Scientist: The target is a putative pterin-4-alpha-carbinolamine dehydratase from Microlunatus: MPRLLTSEDVAVQLRDLPGWAYADDRLVREVQLATFAAALDLVVAVGGEAEEMNHHPDVDLRYDRVRFALWTHVAGGVTQYDVELAHRISALLP

The starting antibody Fv is: VH: QITLKESGPTLVKPTQTLTLTCTFSGFSKKYSNIQASWIRQPPGKALEWLASIDMFDDKDNNPSLKSRLTVTKDTSKNQVVLTMTNMDPVDTATYYCARMQPTLDDWMLIDIWGQGTLVTVSS VL: DIQMTQSPSSLSTSVGDRVTITCRASQDISNQLAWYQQKPGKAPKLLIYAASTLQSGVASRFSGSGSGTDFTFTISSLQPEDVATYFCQQYYGFPWTFGQGTKLEIK

Modelled complex:
Amino acid sequence: MPRLLTSEDVAVQLRDLPGWAYADDRLVREVQLATFAAALDLVVAVGGEAEEMNHHPDVDLRYDRVRFALWTHVAGGVTQYDVELAHRISALLP
Amino acid sequence: QITLKESGPTLVKPTQTLTLTCTFSGFSKKYSNIQASWIRQPPGKALEWLASIDMFDDKDNNPSLKSRLTVTKDTSKNQVVLTMTNMDPVDTATYYCARMQPTLDDWMLIDIWGQGTLVTVSS
Amino acid sequence: DIQMTQSPSSLSTSVGDRVTITCRASQDISNQLAWYQQKPGKAPKLLIYAASTLQSGVASRFSGSGSGTDFTFTISSLQPEDVATYFCQQYYGFPWTFGQGTKLEIK
């Protein structure tokens, strides 16, 4: 069972996740890219990591901007699965 | 195709410690997301969940077996190891390892089982 | 602990028949129920999870329904290769628990 992280636990994890924020019981990252094609390529690459983990982000793609929101539904918030996915997404950012 | 295989002794004497190894194979990518459960089935009886370990080394043990169970993981070898102390003839069962994966609702679910190994506990 | 009571314990029927197996949980488990098929000498195989979601690669004649405490597994038209033991499992909470199984045979 994925364990829900406290807000204090999340704050500690965010120290190693520059550009990510904790809001509404989610880890959130917004990225603006040079073109729609670049944004779409990022979404596909992130999709690959999500499939590897079988853990998936909420994705909002708007022209050259992508917003990722990470949470674990059964836990009602952020777990270590969300933190790991955030690290994998960060590794894919330009 | 991910597959799981149990290995270890098939005969154990009462009071001895059982060590079983589950080896994952068939990964298509470099890193592995090893998360597994151990389940046993005594002859003619229902399946019994023993223990689980997730990809972050968080562990859960069946409380009915108290501290007899230890589950560990060696990610470099794609292995999960079950140690069960003080074996008794009632522990005779087929022991399975199984992969856990999140569902779309993020619940943890067993989706792939090993073939199982029969362990007999007898003098 | 959450007890799973499965019925019937055995069932003998004909090819082409509709098969129904039920599983009852001792408490509300929402839809966190899986169904497995186990053939003799083989590993269990996941057929259905979340009470009604068919696992990828599983034949469409298999289905599940229910929520809360009462769950039903159905084979719409029994095939010879469906001879097996079928188990329900709750994954709502630890310890995870299984039904006693239903041995399905063909007359």
């Amino acid at each position: 069972m994925p364990r829900l992280l406290t807000s204090e636990d999340v704050a500690v994890q965010l120290r190693d996740l520059p550009g990510w924020a904790y809001a509404d019981d989610r880890l959130v990252r917004e990225v603006q890219l040079a073109t729609f094609a670049a944004a779409l390529d990022l979404v596909v690459a992130v999709g690959g990591e999500a499939e590897e983990m079988n853990h998936h982000p909420d994705v909002d793609l708007r022209y050259d901007r992508v917003r990722f929101a990470l949470w674990t539904h059964v836990a009602g918030g952020v777990t270590q699965y969300d933190v790991e996915l955030a690290h994998r997404i960060s590794a894919l950012l330009p | 195709q991910i597959t799981l295989k149990e290995s270890g002794p098939t005969l154990v004497k009462p009071t001895q410690t059982l060590t079983l190894t589950c080896t994952f194979s068939g990964f298509s990518k470099k890193y592995s997301n090893i998360q597994a459960s151990w389940i046993r089935q005594p002859p003619g009886k229902a399946l019994e969940w023993l223990a689980s370990i997730d990809m972050f080394d968080d562990k859960d043990n069946n409380p009915s077996l108290k501290s007899r169970l230890t589950v560990t993981k060696d990610t470099s070898k794609n292995q999960v190891v079950l140690t069960m102390t003080n074996m008794d003839p009632v522990d005779t069962a087929t022991y399975y390892c199984a992969r856990m994966q999140p569902t779309l609702d993020d619940w943890m679910l067993i989706d792939i089982w090993g073939q199982g190994t029969l362990v007999t506990v007898s003098s | 602990d959450i007890q799973m009571t499965q019925s019937p314990s055995s069932l003998s029927t004909s090819v082409g028949d509709r098969v129904t197996i039920t599983c009852r949980a001792s408490q509300d488990i929402s839809n966190q129920l899986a169904w497995y098929q186990q053939k003799p000498g083989k590993a269990p195989k996941l057929l259905i999870y979340a009470a009604s979601t068919l696992q990828s690669g599983v034949a469409s004649r298999f289905s599940g329904s229910g929520s809360g405490t009462d769950f039903t597994f159905t084979i719409s038209s029994l095939q010879p290769e469906d001879v097996a033991t079928y188990f329900c499992q709750q994954y709502y909470g630890f310890p995870w628990t299984f039904g006693q199984g239903t041995k399905l045979e063909i007359k």

Where do they meet?

Colleague: Numbering each chain sequentially, the heavy loops cover target helix residues E52, Y81, E84 and R88, along with N54, H55, T72 to V74 and the target's N-terminus. All structures and outcomes here are computed predictions about the interface, not measurements.

Scientist: What's the binding verdict on heavy Q101I?

Colleague: No real predicted change. In CDR-H3, glutamine grazes target M53 and N54, while isoleucine rests against N54. Heavy D58 also gains contact with target R3, but the start remains the running best.

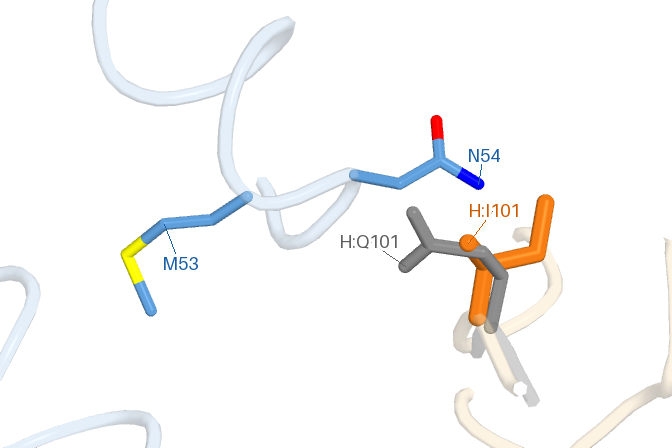
Heavy Q101I beside target M53 and N54, with the old side chain gray, the new orange and the target blue. Only one of the repeated predictions is pictured each time, with dashes for its possible hydrogen bonds; the text goes by what most predictions agree on, which may be fewer bonds.

Scientist: Is heavy S32D with light Y92E harmful or helpful?

Colleague: Helpful, by prediction, giving a new running best. In CDR-H1, aspartate brushes target R88, where serine had no lasting contact, while the light replacement loses a faint touch on target M1. Charge attraction to R88 may contribute, but neither replacement can be credited alone.

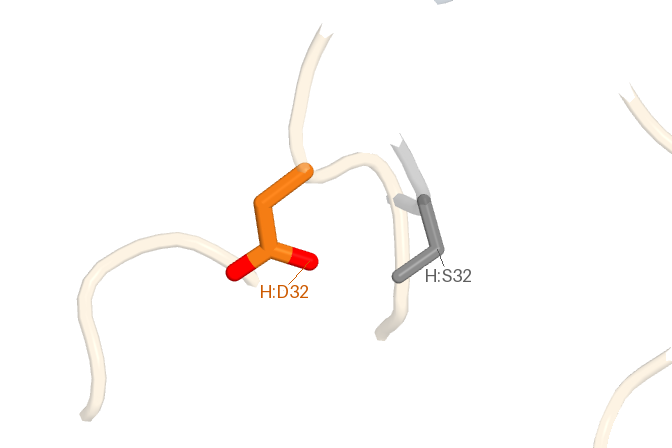
Heavy S32D, with no target residue near enough to draw.

Scientist: Does the heavy M108F design hold on as well as before?

Colleague: About as well, in the model, so methionine stays. Phenylalanine keeps the contacts with target M1 and P2 and adds Y81, but heavy P102 loses its packing against target N54.

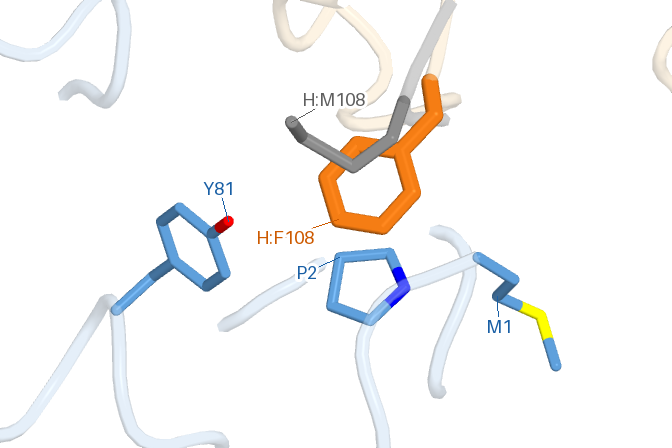
Heavy M108F with target M1, P2 and Y81.

Scientist: What's the verdict on heavy K30E/D54G?

Colleague: Much weaker predicted binding, with no reliable placement of the antibody. Heavy K30 forms a salt bridge with target E49, which glutamate could repel. Heavy D54 only skims target Y81, but glycine might loosen CDR-H2. Either replacement could be responsible.

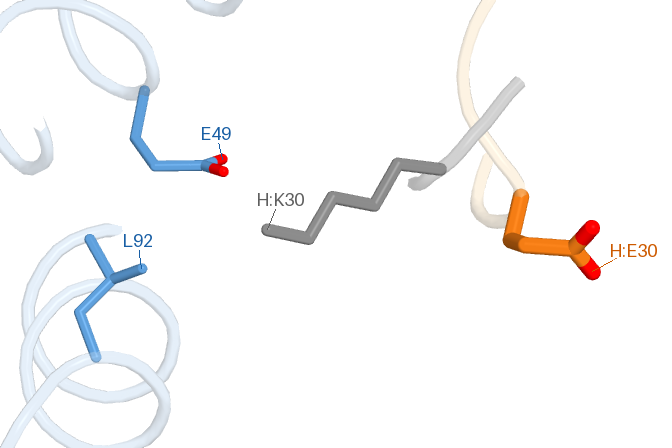
Heavy K30E with target E49 and L92.

Scientist: Does heavy D58S help or harm the complex?

Colleague: Neither, by prediction, so it isn't kept. This CDR-H2 position loses a marginal contact with target Q80, while the heavy D32 backbone gains a hydrogen bond to target R88.

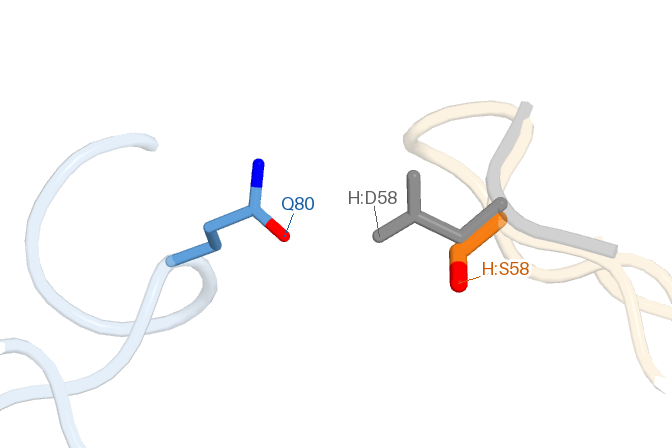
Heavy D58S with target Q80.

Scientist: Does heavy N33F preserve the hold?

Colleague: No, the predicted hold is far weaker. In CDR-H1, asparagine hydrogen-bonds to target R88. Phenylalanine's ring cannot replace that bond and may crowd the site, though the model cannot place this design dependably.

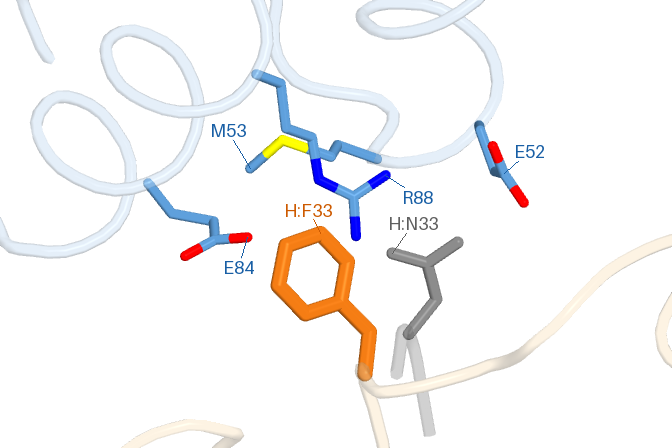
Heavy N33F with target E52, M53, E84 and R88.

Scientist: How does binding fare with heavy K30Y?

Colleague: It is predicted to be much weaker, with no trustworthy arrangement. Tyrosine lacks the charge for lysine's salt bridge to target E49. Together with the glutamate design, this suggests the positive charge matters.

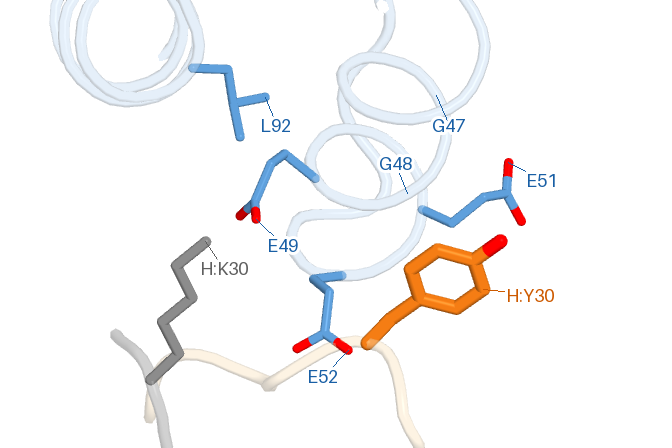
Heavy K30Y laid onto the earlier design's pose, near target E49, E51 and E52.

Scientist: Is heavy P102L harmful or helpful?

Colleague: Very helpful in the prediction, and it becomes the running best. Proline lies against target N54. Leucine keeps the backbone hydrogen bond to N54 but nestles against target H55 and Y81, plausibly burying more of those rings. Heavy M108 also shifts from target P2 to Y81.

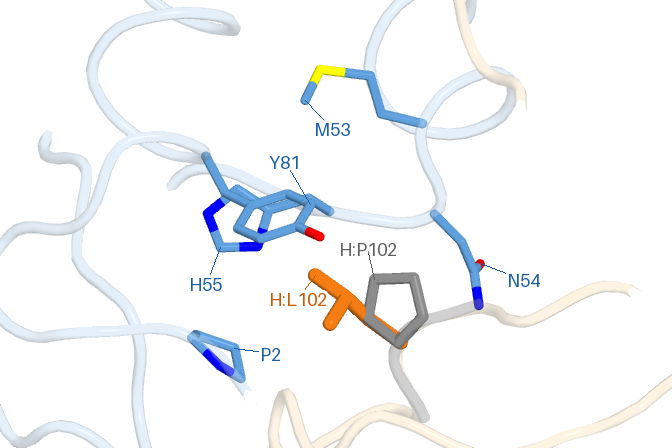
Heavy P102L with target N54, H55 and Y81.

Scientist: Does the light Y91F design hold on as well?

Colleague: Yes, about equally in the model, so tyrosine stays. A glancing CDR-L3 contact with target M1 disappears, as does a salt bridge between heavy D58 and target R3, without evident cost.

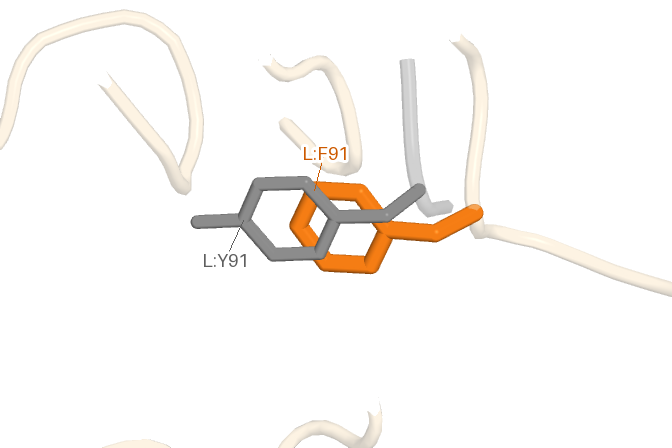
Light Y91F, with no target residue close enough to show.

Scientist: What's the verdict on heavy L102Y/M108R?

Colleague: Strongly unfavorable for predicted binding, with the placement left uncertain. Both original side chains lie against target Y81, and leucine also meets H55. Extra bulk or charge may disrupt that packing, but their effects can't be separated.

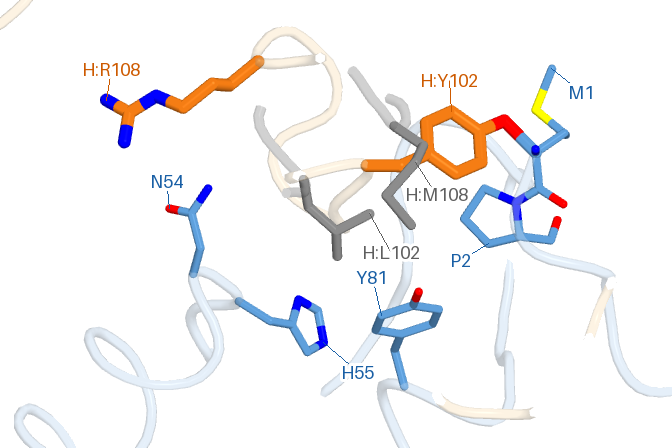
Heavy L102Y/M108R with target M1, P2, N54, H55 and Y81.

Scientist: Does heavy K29N harm or help?

Colleague: It is roughly neutral in the prediction and isn't kept. Neither side chain engages the target steadily here, so this lysine seems more dispensable than neighboring heavy K30.

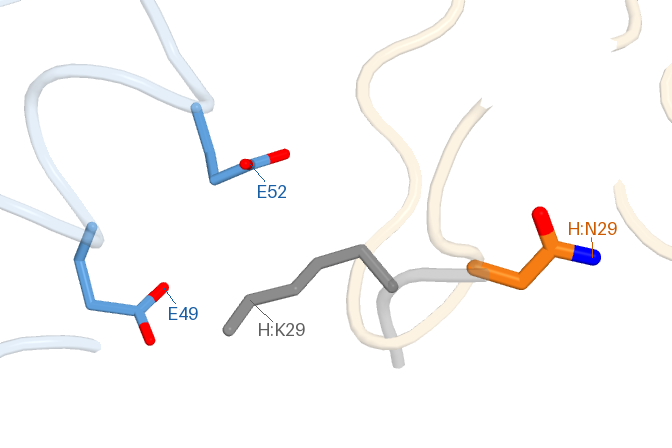
Heavy K29N with target E49 and E52.

Scientist: Is the hold as good with heavy N33V?

Colleague: No, it is expected to be weaker. Valine trades the hydrogen bond to target R88 for packing against target E52 and M53, and heavy Y31 and D32 lose their R88 contacts too. As with phenylalanine, a nonpolar group seems a poor substitute for the amide.

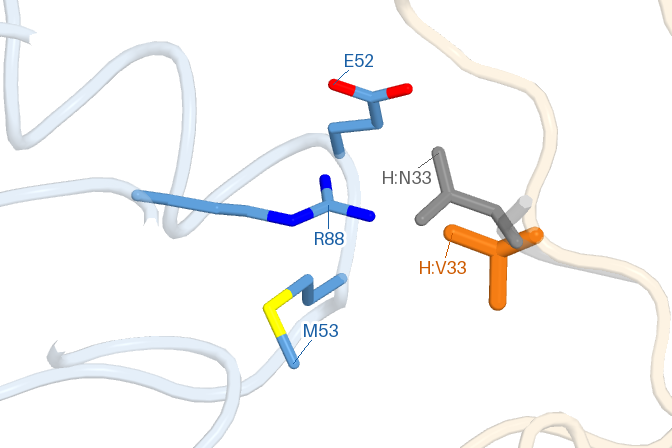
Heavy N33V with target E52, M53 and R88.

Scientist: What's the binding verdict on heavy D106R?

Colleague: Far weaker, by prediction, with no dependable pose. This CDR-H3 aspartate hydrogen-bonds to target H55, H73 and the H73 backbone, and sits against T72. Long, positive arginine probably cannot reproduce that compact network.

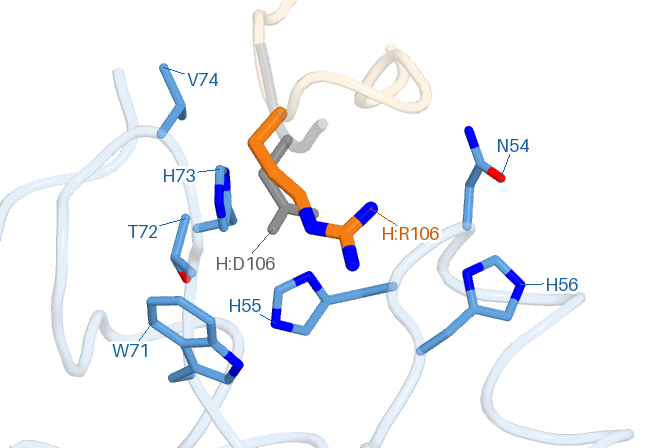
Heavy D106R with target H55, T72 and H73.

Scientist: Is light F94V helpful or harmful?

Colleague: Neither, in the model, so phenylalanine stays. Its ring only grazes target M1, and the smaller valine gives up that contact, which apparently contributes little.

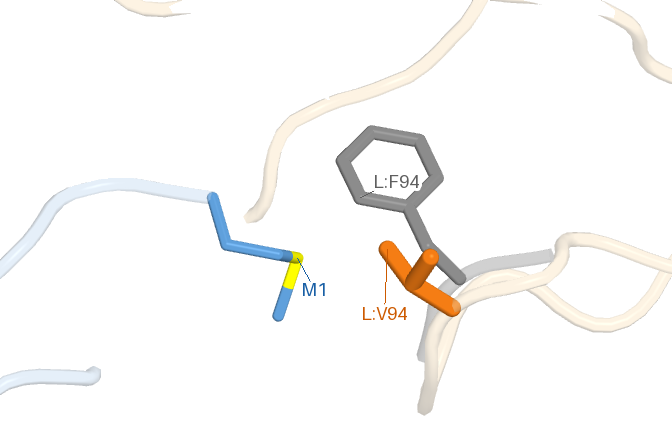
Light F94V with target M1.

Scientist: Does the heavy D54A design hold on as well as before?

Colleague: No, far less well in the prediction. Both side chains merely skim target Y81, so direct contact doesn't explain it. Heavy Y31 and D32 lose their contacts with target R88, suggesting that aspartate helps organize the loops.

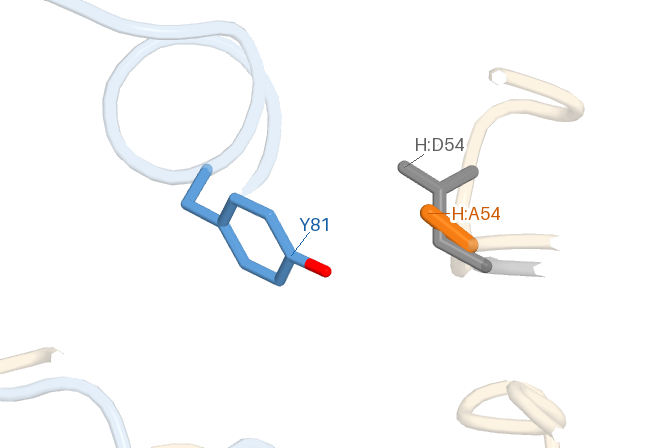
Heavy D54A with target Y81.

Scientist: What's the verdict on heavy L102N?

Colleague: Much weaker computed binding. Asparagine keeps the backbone bond to target N54 and contact with Y81, but loses H55. Heavy Y31 and D32 also let go of target R88, although heavy D106 gains target V74. A polar amide probably suits these rings less than leucine does.

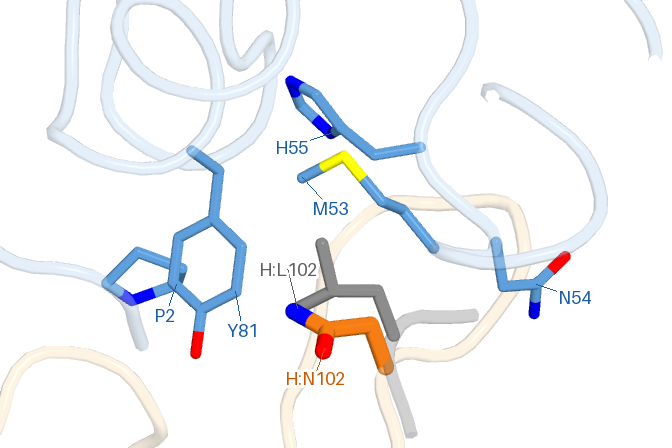
Heavy L102N with target N54, H55 and Y81.

Scientist: On the present running best, is heavy Q101I harmful or helpful?

Colleague: Helpful, by prediction, and it is carried forward. Both side chains rest against target N54. Heavy M55 gains contact with target M53, while heavy L102 loses its backbone bond to N54. This replacement is neutral in the starting design, so its value appears to depend on the intervening changes.

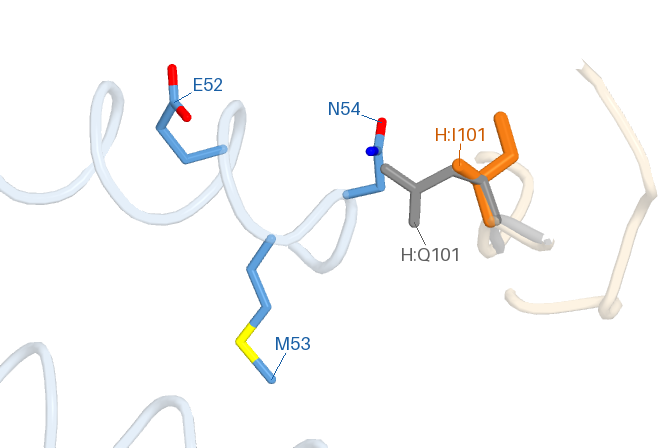
Heavy Q101I with target E52, M53 and N54.

Scientist: Does heavy L102I preserve the hold?

Colleague: No, the modelled hold is far weaker. Isoleucine keeps target Y81 and regains the backbone bond to N54, but loses H55. Heavy M55, I101 and D105 lose contacts with target M53, N54 and V74 respectively, while heavy D106 and M108 pick up target V74 and M1. Branching nearer the backbone probably spoils the fit.

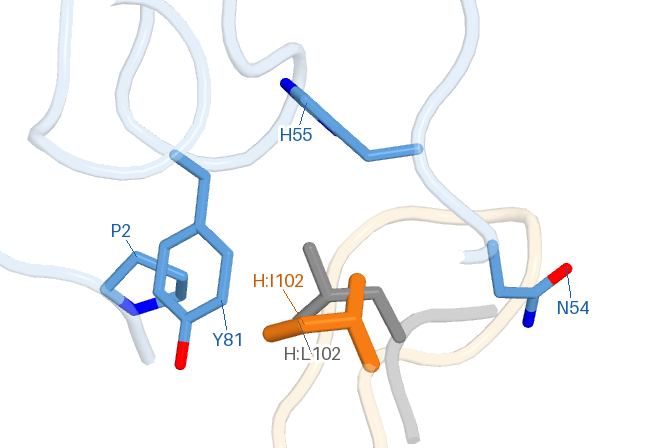
Heavy L102I with target P2, N54, H55 and Y81.

Scientist: Which design is best overall?

Colleague: The one with heavy S32D/Q101I/P102L and light Y92E: VH: QITLKESGPTLVKPTQTLTLTCTFSGFSKKYDNIQASWIRQPPGKALEWLASIDMFDDKDNNPSLKSRLTVTKDTSKNQVVLTMTNMDPVDTATYYCARMILTLDDWMLIDIWGQGTLVTVSS VL: DIQMTQSPSSLSTSVGDRVTITCRASQDISNQLAWYQQKPGKAPKLLIYAASTLQSGVASRFSGSGSGTDFTFTISSLQPEDVATYFCQQYEGFPWTFGQGTKLEIK

It is predicted to bind far better than the start, with moderate confidence in its interface.

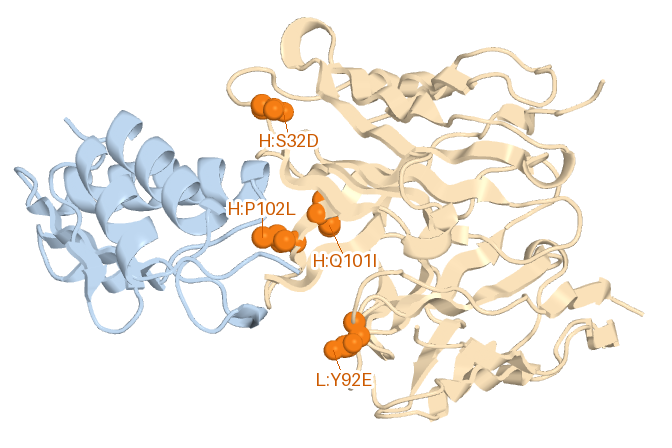
The final complex, target pale blue and binder pale orange, with side chains that differ from the start as orange spheres.

Scientist: What does this target want from a binder?

Colleague: The predictions favor leucine at heavy 102, against target H55 and Y81, with isoleucine beside it at heavy 101. Around that nonpolar patch they favor specific polar partners: positive heavy K30 for target E49, the heavy N33 amide for target R88 and the E52 backbone, and the heavy D106 carboxylate for target H55 and H73. Heavy D54 is worth keeping despite its scant contact. Heavy Q35, M55 and F56 also meet target Y81, and heavy W107 covers target M1 and V74, though no replacement tests them.

The predictions disfavor removing those polar partners, putting valine or phenylalanine at heavy 33, or assuming that any hydrophobic residue will do at heavy 102, where shape seems crucial. Heavy 29 and 58 and light 91 and 94 tolerate the replacements tried, and heavy 108 accepts phenylalanine.